Interviewer: The target is a MerR-family transcriptional regulator from Gammaproteobacteria, with this sequence: MTYSIGQLANAADTRVETIRYYERRGLMPEPPRANSGYRRYPRDAEQRLRFIRRAKRLGFTLKEIMALLRLQAGGERADIKAIAEDKLDEIETRLADLERMRVTLHDVNRRCSGRGPVTGCPIIETLNHEPKQHTQRDTDVCRDGNGL

The starting design is a 63-residue minibinder: DEREAWYRRMRARHNELVRRGASKEEFEDLYRQVIREAEAKGEDEQIADLAADVLIAIDEHLN

The two are predicted to dock like this:
């Protein structure tokens, strides 16, 4: 059971260009060629493309995904778990940041009437001045640049 | 940061195509642009990762 590159792209709901890009980046092994000289992809190539997409949705980088794929082929569960734990810590930090943003924006939006000229708008004033509302910054550690 | 600015430009182009109900061919042109520009930036792992995010967003819209 083999695919042409076009058949693989269709089966995986992606584009030929993505498959070739992942090959150049080392996420997809270069497949053997048929006697005609065109590439033939094994059936598990579709599963690999879907794995990459799912991992990207969870926030894994391509570098992390390459590490996971290598460990899947012959690693230890502890090494996989370490990668997942690092990603979970990143996600928990993002959640805290988004919650702080949500609270801040909700507050200023509630105070804006939505009427009249922009002069004195609480939303604009907050963006021009640092707010002193209930936004506590226990994690104010951004010393060298933007935290995102 | 140049990587973040590049990513924002590519996402903005995608969002514009979505908003105006653009054709599949226009999304495919963006697809090729994202890959071409990411590769033009060399072996930058962060750019490659951001490019993958844009490509996946386009795939999800078209499907």

Where do they meet?

Designer: The binder's second and third helices lie against a largely helical, positively charged site. It includes the target's Arg15, Arg24, Arg25, Arg53, Lys56 and Arg57, along with acidic Glu17 and nonpolar surface from Tyr21 and Leu62. All structures and outcomes here are computed rather than measured, so they may be mistaken.

Interviewer: The first mutant changes the binder's glutamate 28 to aspartate and glutamate 43 to aspartate. What happens?

Designer: Glu28, in helix 2, forms a salt bridge with target Arg15, and Glu43, in a loop, with target Arg25. Predicted binding is stronger, so this becomes the working design. Both bridges survive, and binder Tyr31 gains packing against target Thr18. Shorter acids may hold the same partners with less flexibility to lose.

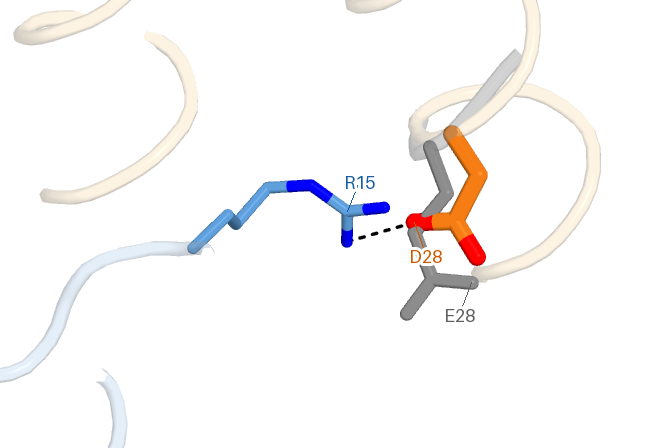
Glutamate 28 to aspartate beside target Arg15, with the old side chain gray, the new one orange and target residues blue. Dashes in these pictures mark polar contacts in a single prediction; a bond that most other predictions lack is treated as absent in the text.

Interviewer: What about arginine 32 to glutamine with glutamate 39 to methionine?

Designer: In helix 2, Arg32 pairs with target Glu17, while Glu39 rests on target Tyr21 and pairs with Arg24. The mutant is predicted to bind more weakly and is set aside. Gln32 hydrogen-bonds to Glu17 and Met39 still touches Tyr21 and Arg24, but these neutral contacts probably cannot replace the salt bridges.

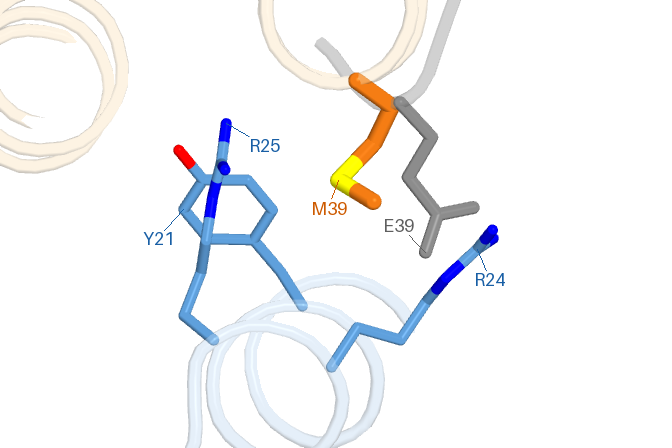
Glutamate 39 to methionine, with target Tyr21, Arg24 and Arg25.

Interviewer: And alanine 48 to valine with aspartate 49 to histidine?

Designer: Both sit in helix 3. Ala48 grazes target Tyr21, Arg25 and Leu62. Asp49 bridges to target Lys56, touches Thr61 and hydrogen-bonds to the Leu62 backbone. Predicted binding is much weaker. No reliable bound arrangement emerges, so lost polar bonds or crowding are only possible explanations.

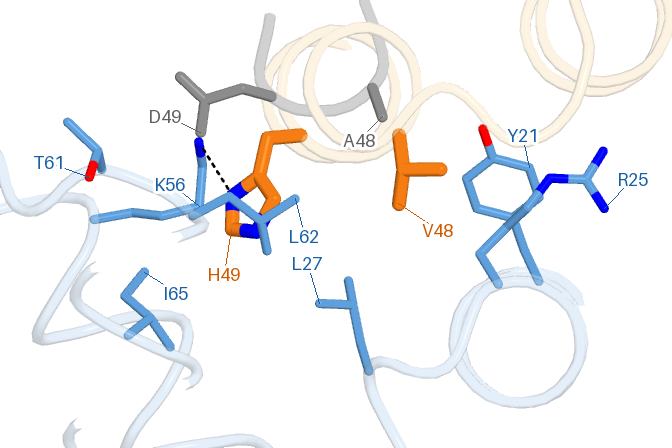
Aspartate 49 to histidine and alanine 48 to valine, with target Arg25, Lys56, Thr61 and Leu62.

Interviewer: How does aspartate 28 to alanine fare with aspartate 49 to glutamate?

Designer: Asp28 pairs with target Arg15, and Asp49 holds target Lys56 and the Leu62 backbone. The changes are predicted to weaken binding greatly, leaving the binder's placement uncertain. Removing one charge could be responsible, as could lengthening the other acid beyond its hydrogen-bonding geometry.

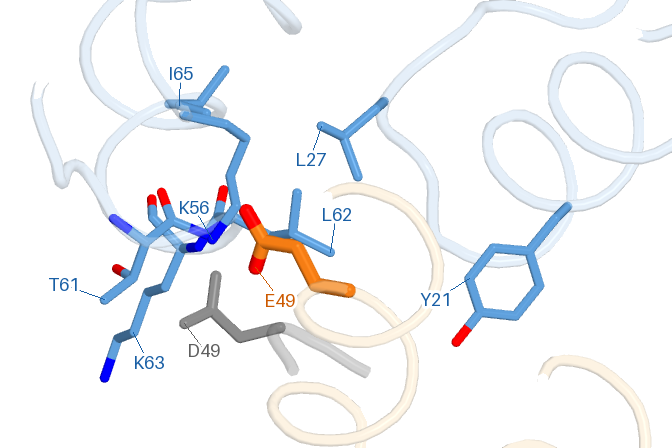
Aspartate 49 to glutamate, overlaid on the earlier design's pose, with target Lys56, Thr61 and Leu62.

Interviewer: What of aspartate 53 to asparagine and asparagine 63 to threonine?

Designer: Asp53, in helix 3, pairs with target Lys56, and the terminal Asn63 hydrogen-bonds to the backbone of target Asp13. This mutant is predicted to bind more weakly. Asn53 offers Lys56 only a hydrogen bond, and Thr63 finds no lasting partner. Either loss could matter.

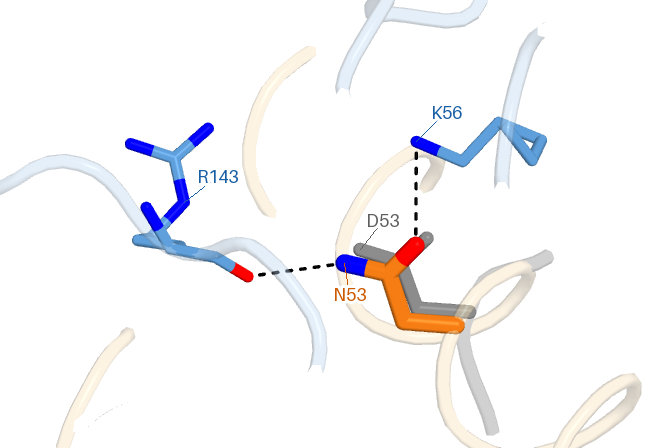
Aspartate 53 to asparagine, with target Lys56 and Arg143.

Interviewer: Suppose the changes are alanine 57 to aspartate and glutamate 60 to aspartate?

Designer: In helix 3, Ala57 has no stable contact, while Glu60 pairs with target Arg57. Predicted binding is about the same, so the working design stands. Both aspartates reach Arg57, and Asp60 also reaches target Arg53. The added bridges may only just repay the cost of drawing charges out of water.

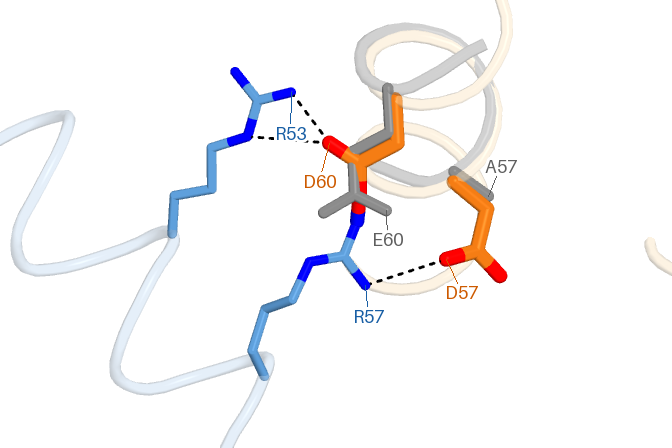
Glutamate 60 to aspartate and alanine 57 to aspartate, with target Arg53 and Arg57.

Interviewer: What follows from alanine 38 to leucine with alanine 51 to serine?

Designer: These alanines, in helices 2 and 3, both brush target Tyr21. Predicted binding is far weaker. Leu38 presses against the ring and Ser51 has no lasting contact, while binder Tyr31 loses its packing and binder Arg32 its bridge to target Glu17. Extra bulk may displace helix 2, though serine could also destabilize helix 3.

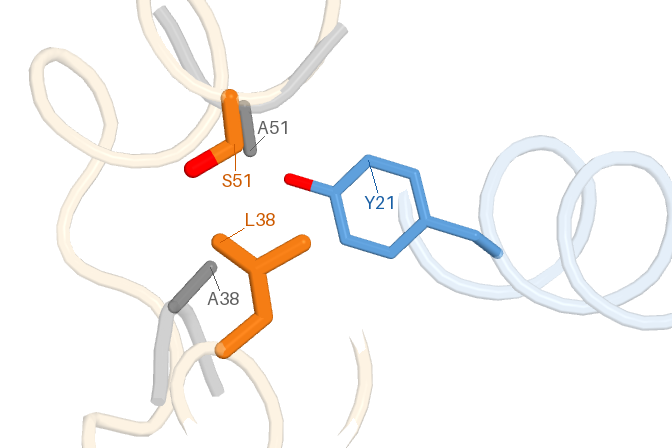
Alanine 38 to leucine and alanine 51 to serine, with target Tyr21.

Interviewer: And tyrosine 31 to tryptophan with alanine 48 to tyrosine?

Designer: Tyr31, in helix 2, lies against target Arg15, Glu17 and Thr18, hydrogen-bonding to the last. Ala48 makes only glancing contacts. The pair is predicted to weaken binding. Trp31 keeps the hydrogen bond and Tyr48 reaches target Tyr21 and Arg25, but binder Arg32 loses its bridge, and binder Ile35 and Glu39 lose packing. The larger rings seem to gain contacts at their neighbors' expense.

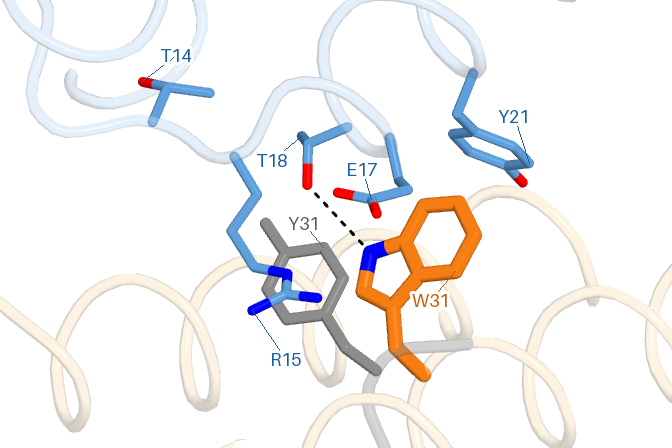
Tyrosine 31 to tryptophan, with target Arg15, Glu17 and Thr18.

Interviewer: How about alanine 52 to isoleucine with glutamate 60 to aspartate?

Designer: Ala52, in helix 3, touches target Leu62, and Glu60 pairs with target Arg57. The mutant is predicted to bind more tightly, and both changes enter the working design. Ile52 nestles among target Tyr21, Tyr22, Lys56 and Leu62, while Asp60 bridges to Arg53 and Arg57. Filling a largely nonpolar hollow is a plausible reason, though neither change appears alone.

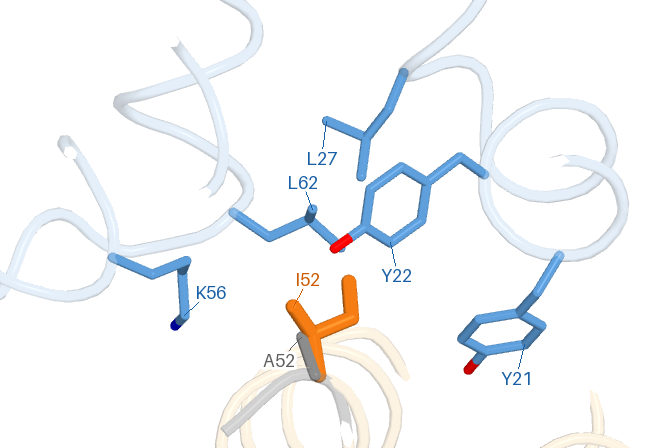
Alanine 52 to isoleucine, with target Tyr21, Tyr22, Lys56 and Leu62.

Interviewer: What do alanine 48 to leucine and leucine 55 to lysine do?

Designer: Ala48 now rests on target Arg25, and Leu55, also in helix 3, skims target Tyr21. Predicted binding is much weaker, with no dependable model of the complex. Leucine may be too large here, and lysine may be repelled by the positive site.

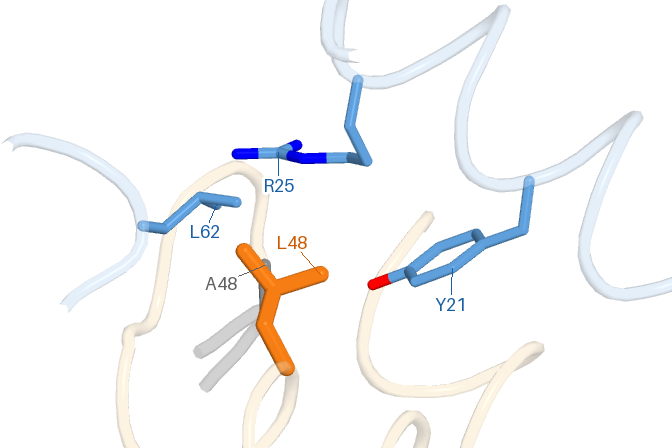
Alanine 48 to leucine, overlaid on the earlier design's pose, with target Tyr21, Arg25 and Leu62.

Interviewer: And glutamate 39 to glutamine with isoleucine 56 to phenylalanine?

Designer: Glu39 touches target Tyr21 and pairs with Arg24, while Ile56, in helix 3, lies along target Arg53 and Lys56. This mutant is predicted to bind more weakly. Both replacements keep the packing, but the Arg24 bridge disappears and binder Asp59 lets go of target Thr14. Lost charge or a shift around the bulky ring could explain it.

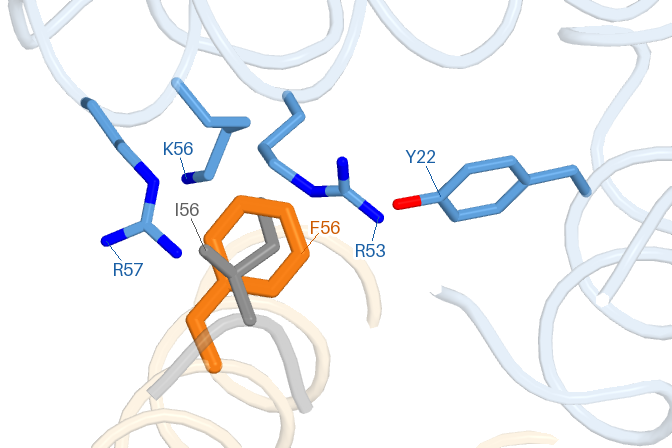
Isoleucine 56 to phenylalanine, with target Tyr22, Arg53, Lys56 and Arg57.

Interviewer: What happens with tyrosine 31 to leucine and aspartate 59 to glutamate?

Designer: Tyr31 touches target Arg15 and Glu17 and hydrogen-bonds to Thr18. Asp59, in helix 3, bonds to target Thr14 and Arg15. The changes are predicted to strengthen binding, and both join the working design. Leu31 still touches Arg15 and Glu17, while Glu59 hydrogen-bonds to Thr18 and the Arg15 backbone. Binder Leu55 also settles against target Tyr21. The changes may be complementary, with the longer acid taking over tyrosine's polar role.

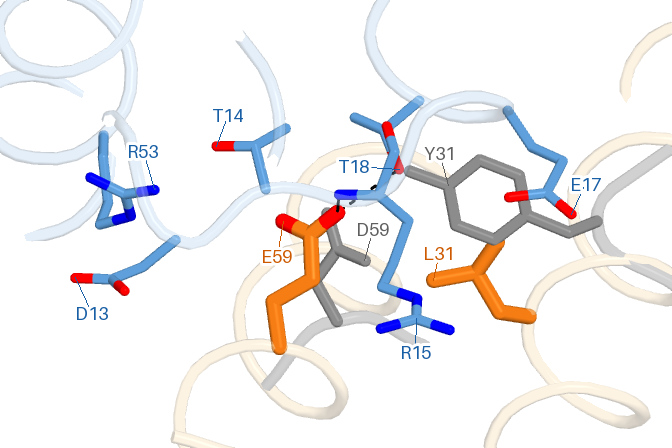
Aspartate 59 to glutamate and tyrosine 31 to leucine, with target Thr14, Arg15, Glu17 and Thr18.

Interviewer: What about aspartate 1 to serine and histidine 14 to phenylalanine?

Designer: Neither Asp1, at the binder's tip, nor His14, in helix 1, has a regular target partner. Predicted binding is essentially unchanged, and neither change is kept. The replacements also stay out of the interface, which probably explains it.

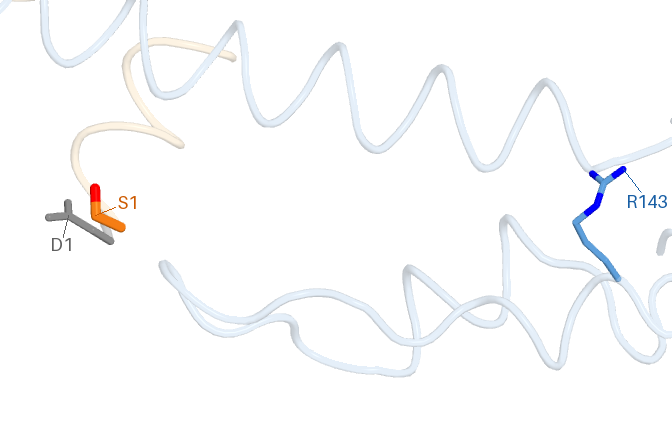
Aspartate 1 to serine, with target Arg143.

Interviewer: And arginine 32 to asparagine with leucine 55 to asparagine?

Designer: Arg32 pairs with target Glu17, and Leu55 leans on target Tyr21. The mutant is predicted to bind far more weakly. Asn32 has no lasting contact, and Asn55 turns to target Thr18. That new hydrogen bond apparently cannot make up for a salt bridge and nonpolar packing.

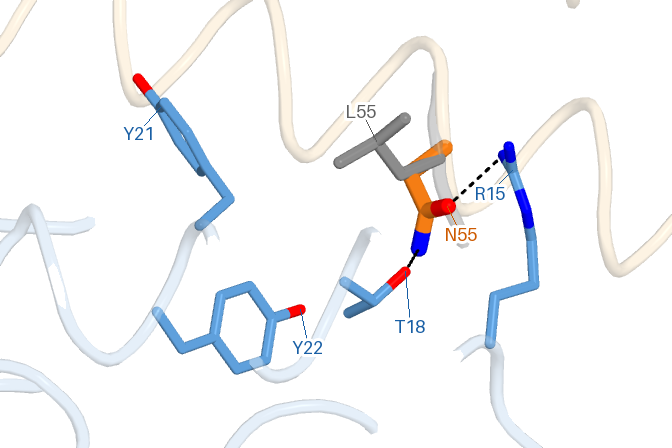
Leucine 55 to asparagine, with target Arg15, Thr18, Tyr21 and Tyr22.

Interviewer: How does aspartate 1 to serine do alongside aspartate 28 to glutamate?

Designer: Asp1 has no stable partner, and Asp28 pairs with target Arg15. Predicted binding is much weaker. Ser1 stays free and Glu28 keeps the bridge, but despite some new contacts elsewhere, binder Leu31 loses Arg15 and binder Arg32 loses its bridge to target Glu17. Since Ser1 is tolerated in an earlier mutant, the longer acid may be unsettling its neighbors.

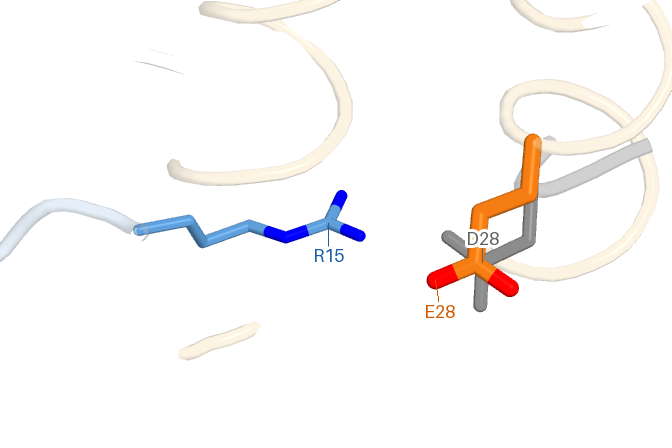
Aspartate 28 to glutamate beside target Arg15, with the old binder overlaid on the new pose.

Interviewer: And aspartate 1 to serine with glutamate 39 to aspartate?

Designer: Of these, only Glu39 engages the target, at Tyr21 and Arg24. Predicted binding stays about level, and the working design is unchanged. Asp39 preserves both the packing and the bridge, suggesting that charge matters more than length here.

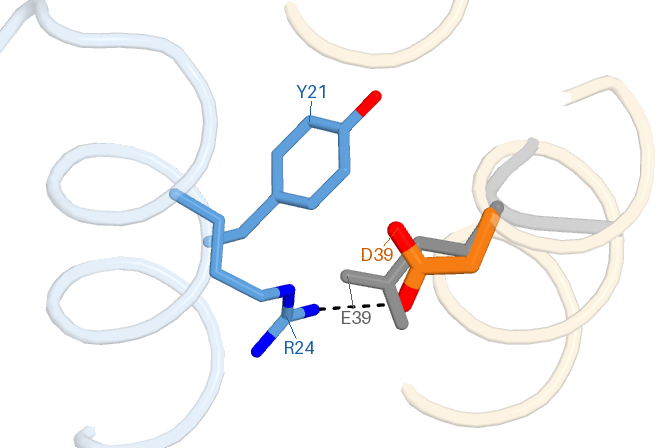
Glutamate 39 to aspartate, with target Tyr21 and Arg24.

Interviewer: What of leucine 31 to glutamine with glutamate 39 to tryptophan?

Designer: Leu31 lies against target Arg15 and Glu17, and Glu39 meets target Tyr21 and Arg24. The pair is predicted to weaken binding sharply. Gln31 adds a hydrogen bond to target Thr18, and Trp39 spreads across Tyr21, Arg24 and Arg25. However, the Arg24 bridge goes, as does binder Glu59's bond to the Arg15 backbone, and these losses probably outweigh the added surface.

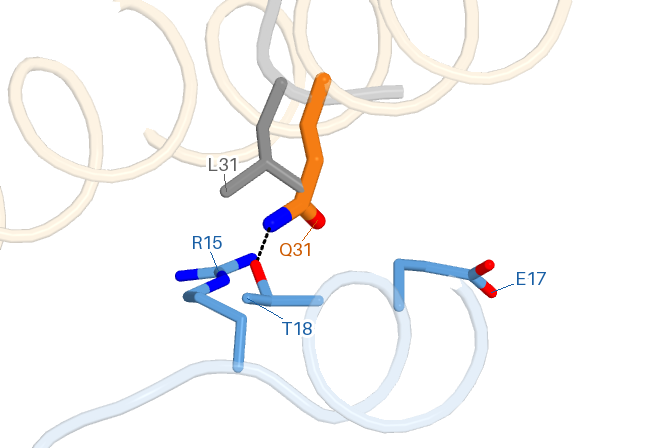
Leucine 31 to glutamine, with target Arg15, Glu17 and Thr18.

Interviewer: How about aspartate 43 to tryptophan and aspartate 49 to leucine?

Designer: Asp43 now only grazes target Arg25, whereas Asp49 engages target Lys56, Thr61 and Leu62. Predicted binding is far weaker, and the binder cannot be placed with confidence. Leucine cannot make aspartate's side-chain bonds, a likely cost, although tryptophan may contribute.

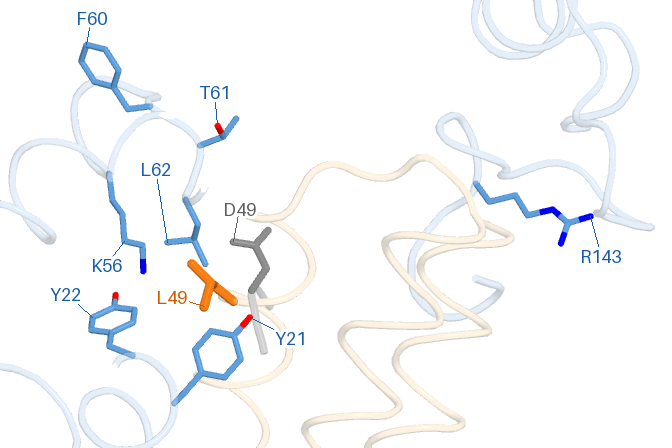
Aspartate 49 to leucine, with target Lys56, Phe60, Thr61 and Leu62.

Interviewer: And glutamate 4 to glutamine with asparagine 63 to arginine?

Designer: Glu4, in helix 1, brushes target Arg143, and Asn63 hydrogen-bonds to the backbone of target Asp13. Predicted binding hardly moves, so neither change is kept. Gln4 has no lasting partner. Arg63 touches Asp13 without the hydrogen bond and sits near the positive target Arg53 and Arg57. A flexible chain end may accommodate this.

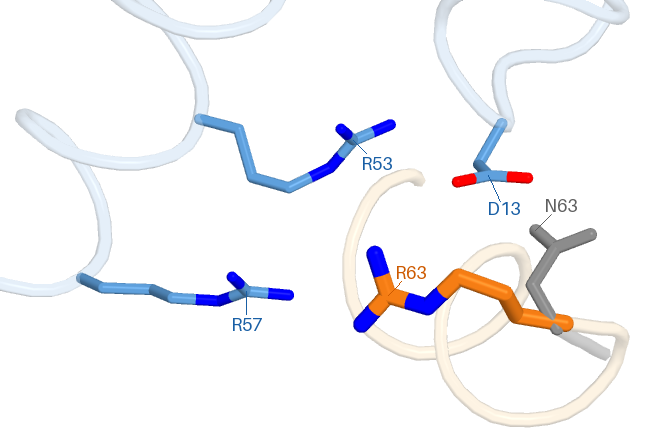
Asparagine 63 to arginine, with target Asp13, Arg53 and Arg57.

Interviewer: Which design comes out best overall?

Designer: It is the working design carrying Asp28, Leu31, Asp43, Ile52, Glu59 and Asp60: DEREAWYRRMRARHNELVRRGASKEEFDDLLRQVIREAEAKGDDEQIADLAIDVLIAIEDHLN

It is predicted to bind much more tightly than the start, and its interface is modelled with confidence.

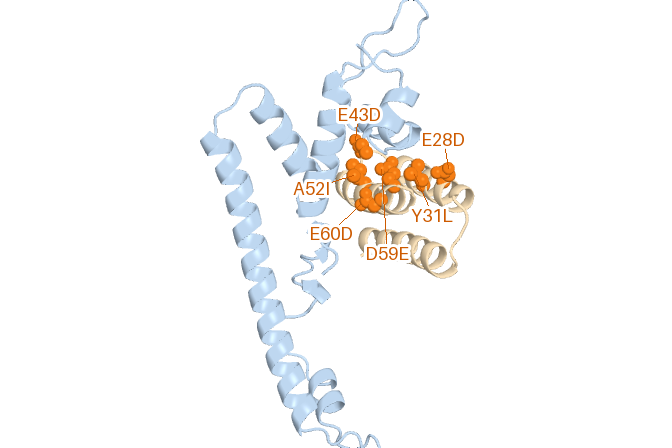
The whole final complex, with the target pale blue, the binder pale orange and side chains that differ from the start as orange spheres.

Interviewer: What does this target want from a binder?

Designer: The predictions favor a nonpolar center surrounded by matched charges, though paired changes make each position's role an inference. In the center, binder Ile35, Ile52 and Leu55 cover target Tyr21, with Ile52 also reaching Tyr22 and Leu62. Binder Leu31 and Ile56 add medium-sized nonpolar packing against charged target side chains.

Around them, the predictions favor binder Asp28 for target Arg15, either acid at 39 for Arg24, Asp49 and Asp53 for Lys56, and an acid at 60 for Arg57. Binder Arg32 supplies the positive partner for target Glu17, and binder Glu59 reaches target Thr18 and the Arg15 backbone.

They argue most consistently against replacing binder Asp49, since every mutant that does so loses a reliable pose. They also disfavor enlarging Ala48, neutralizing positions 32 or 39, making position 55 polar, and lengthening Asp28. Added contacts tend not to improve predicted binding when they cost an existing salt bridge.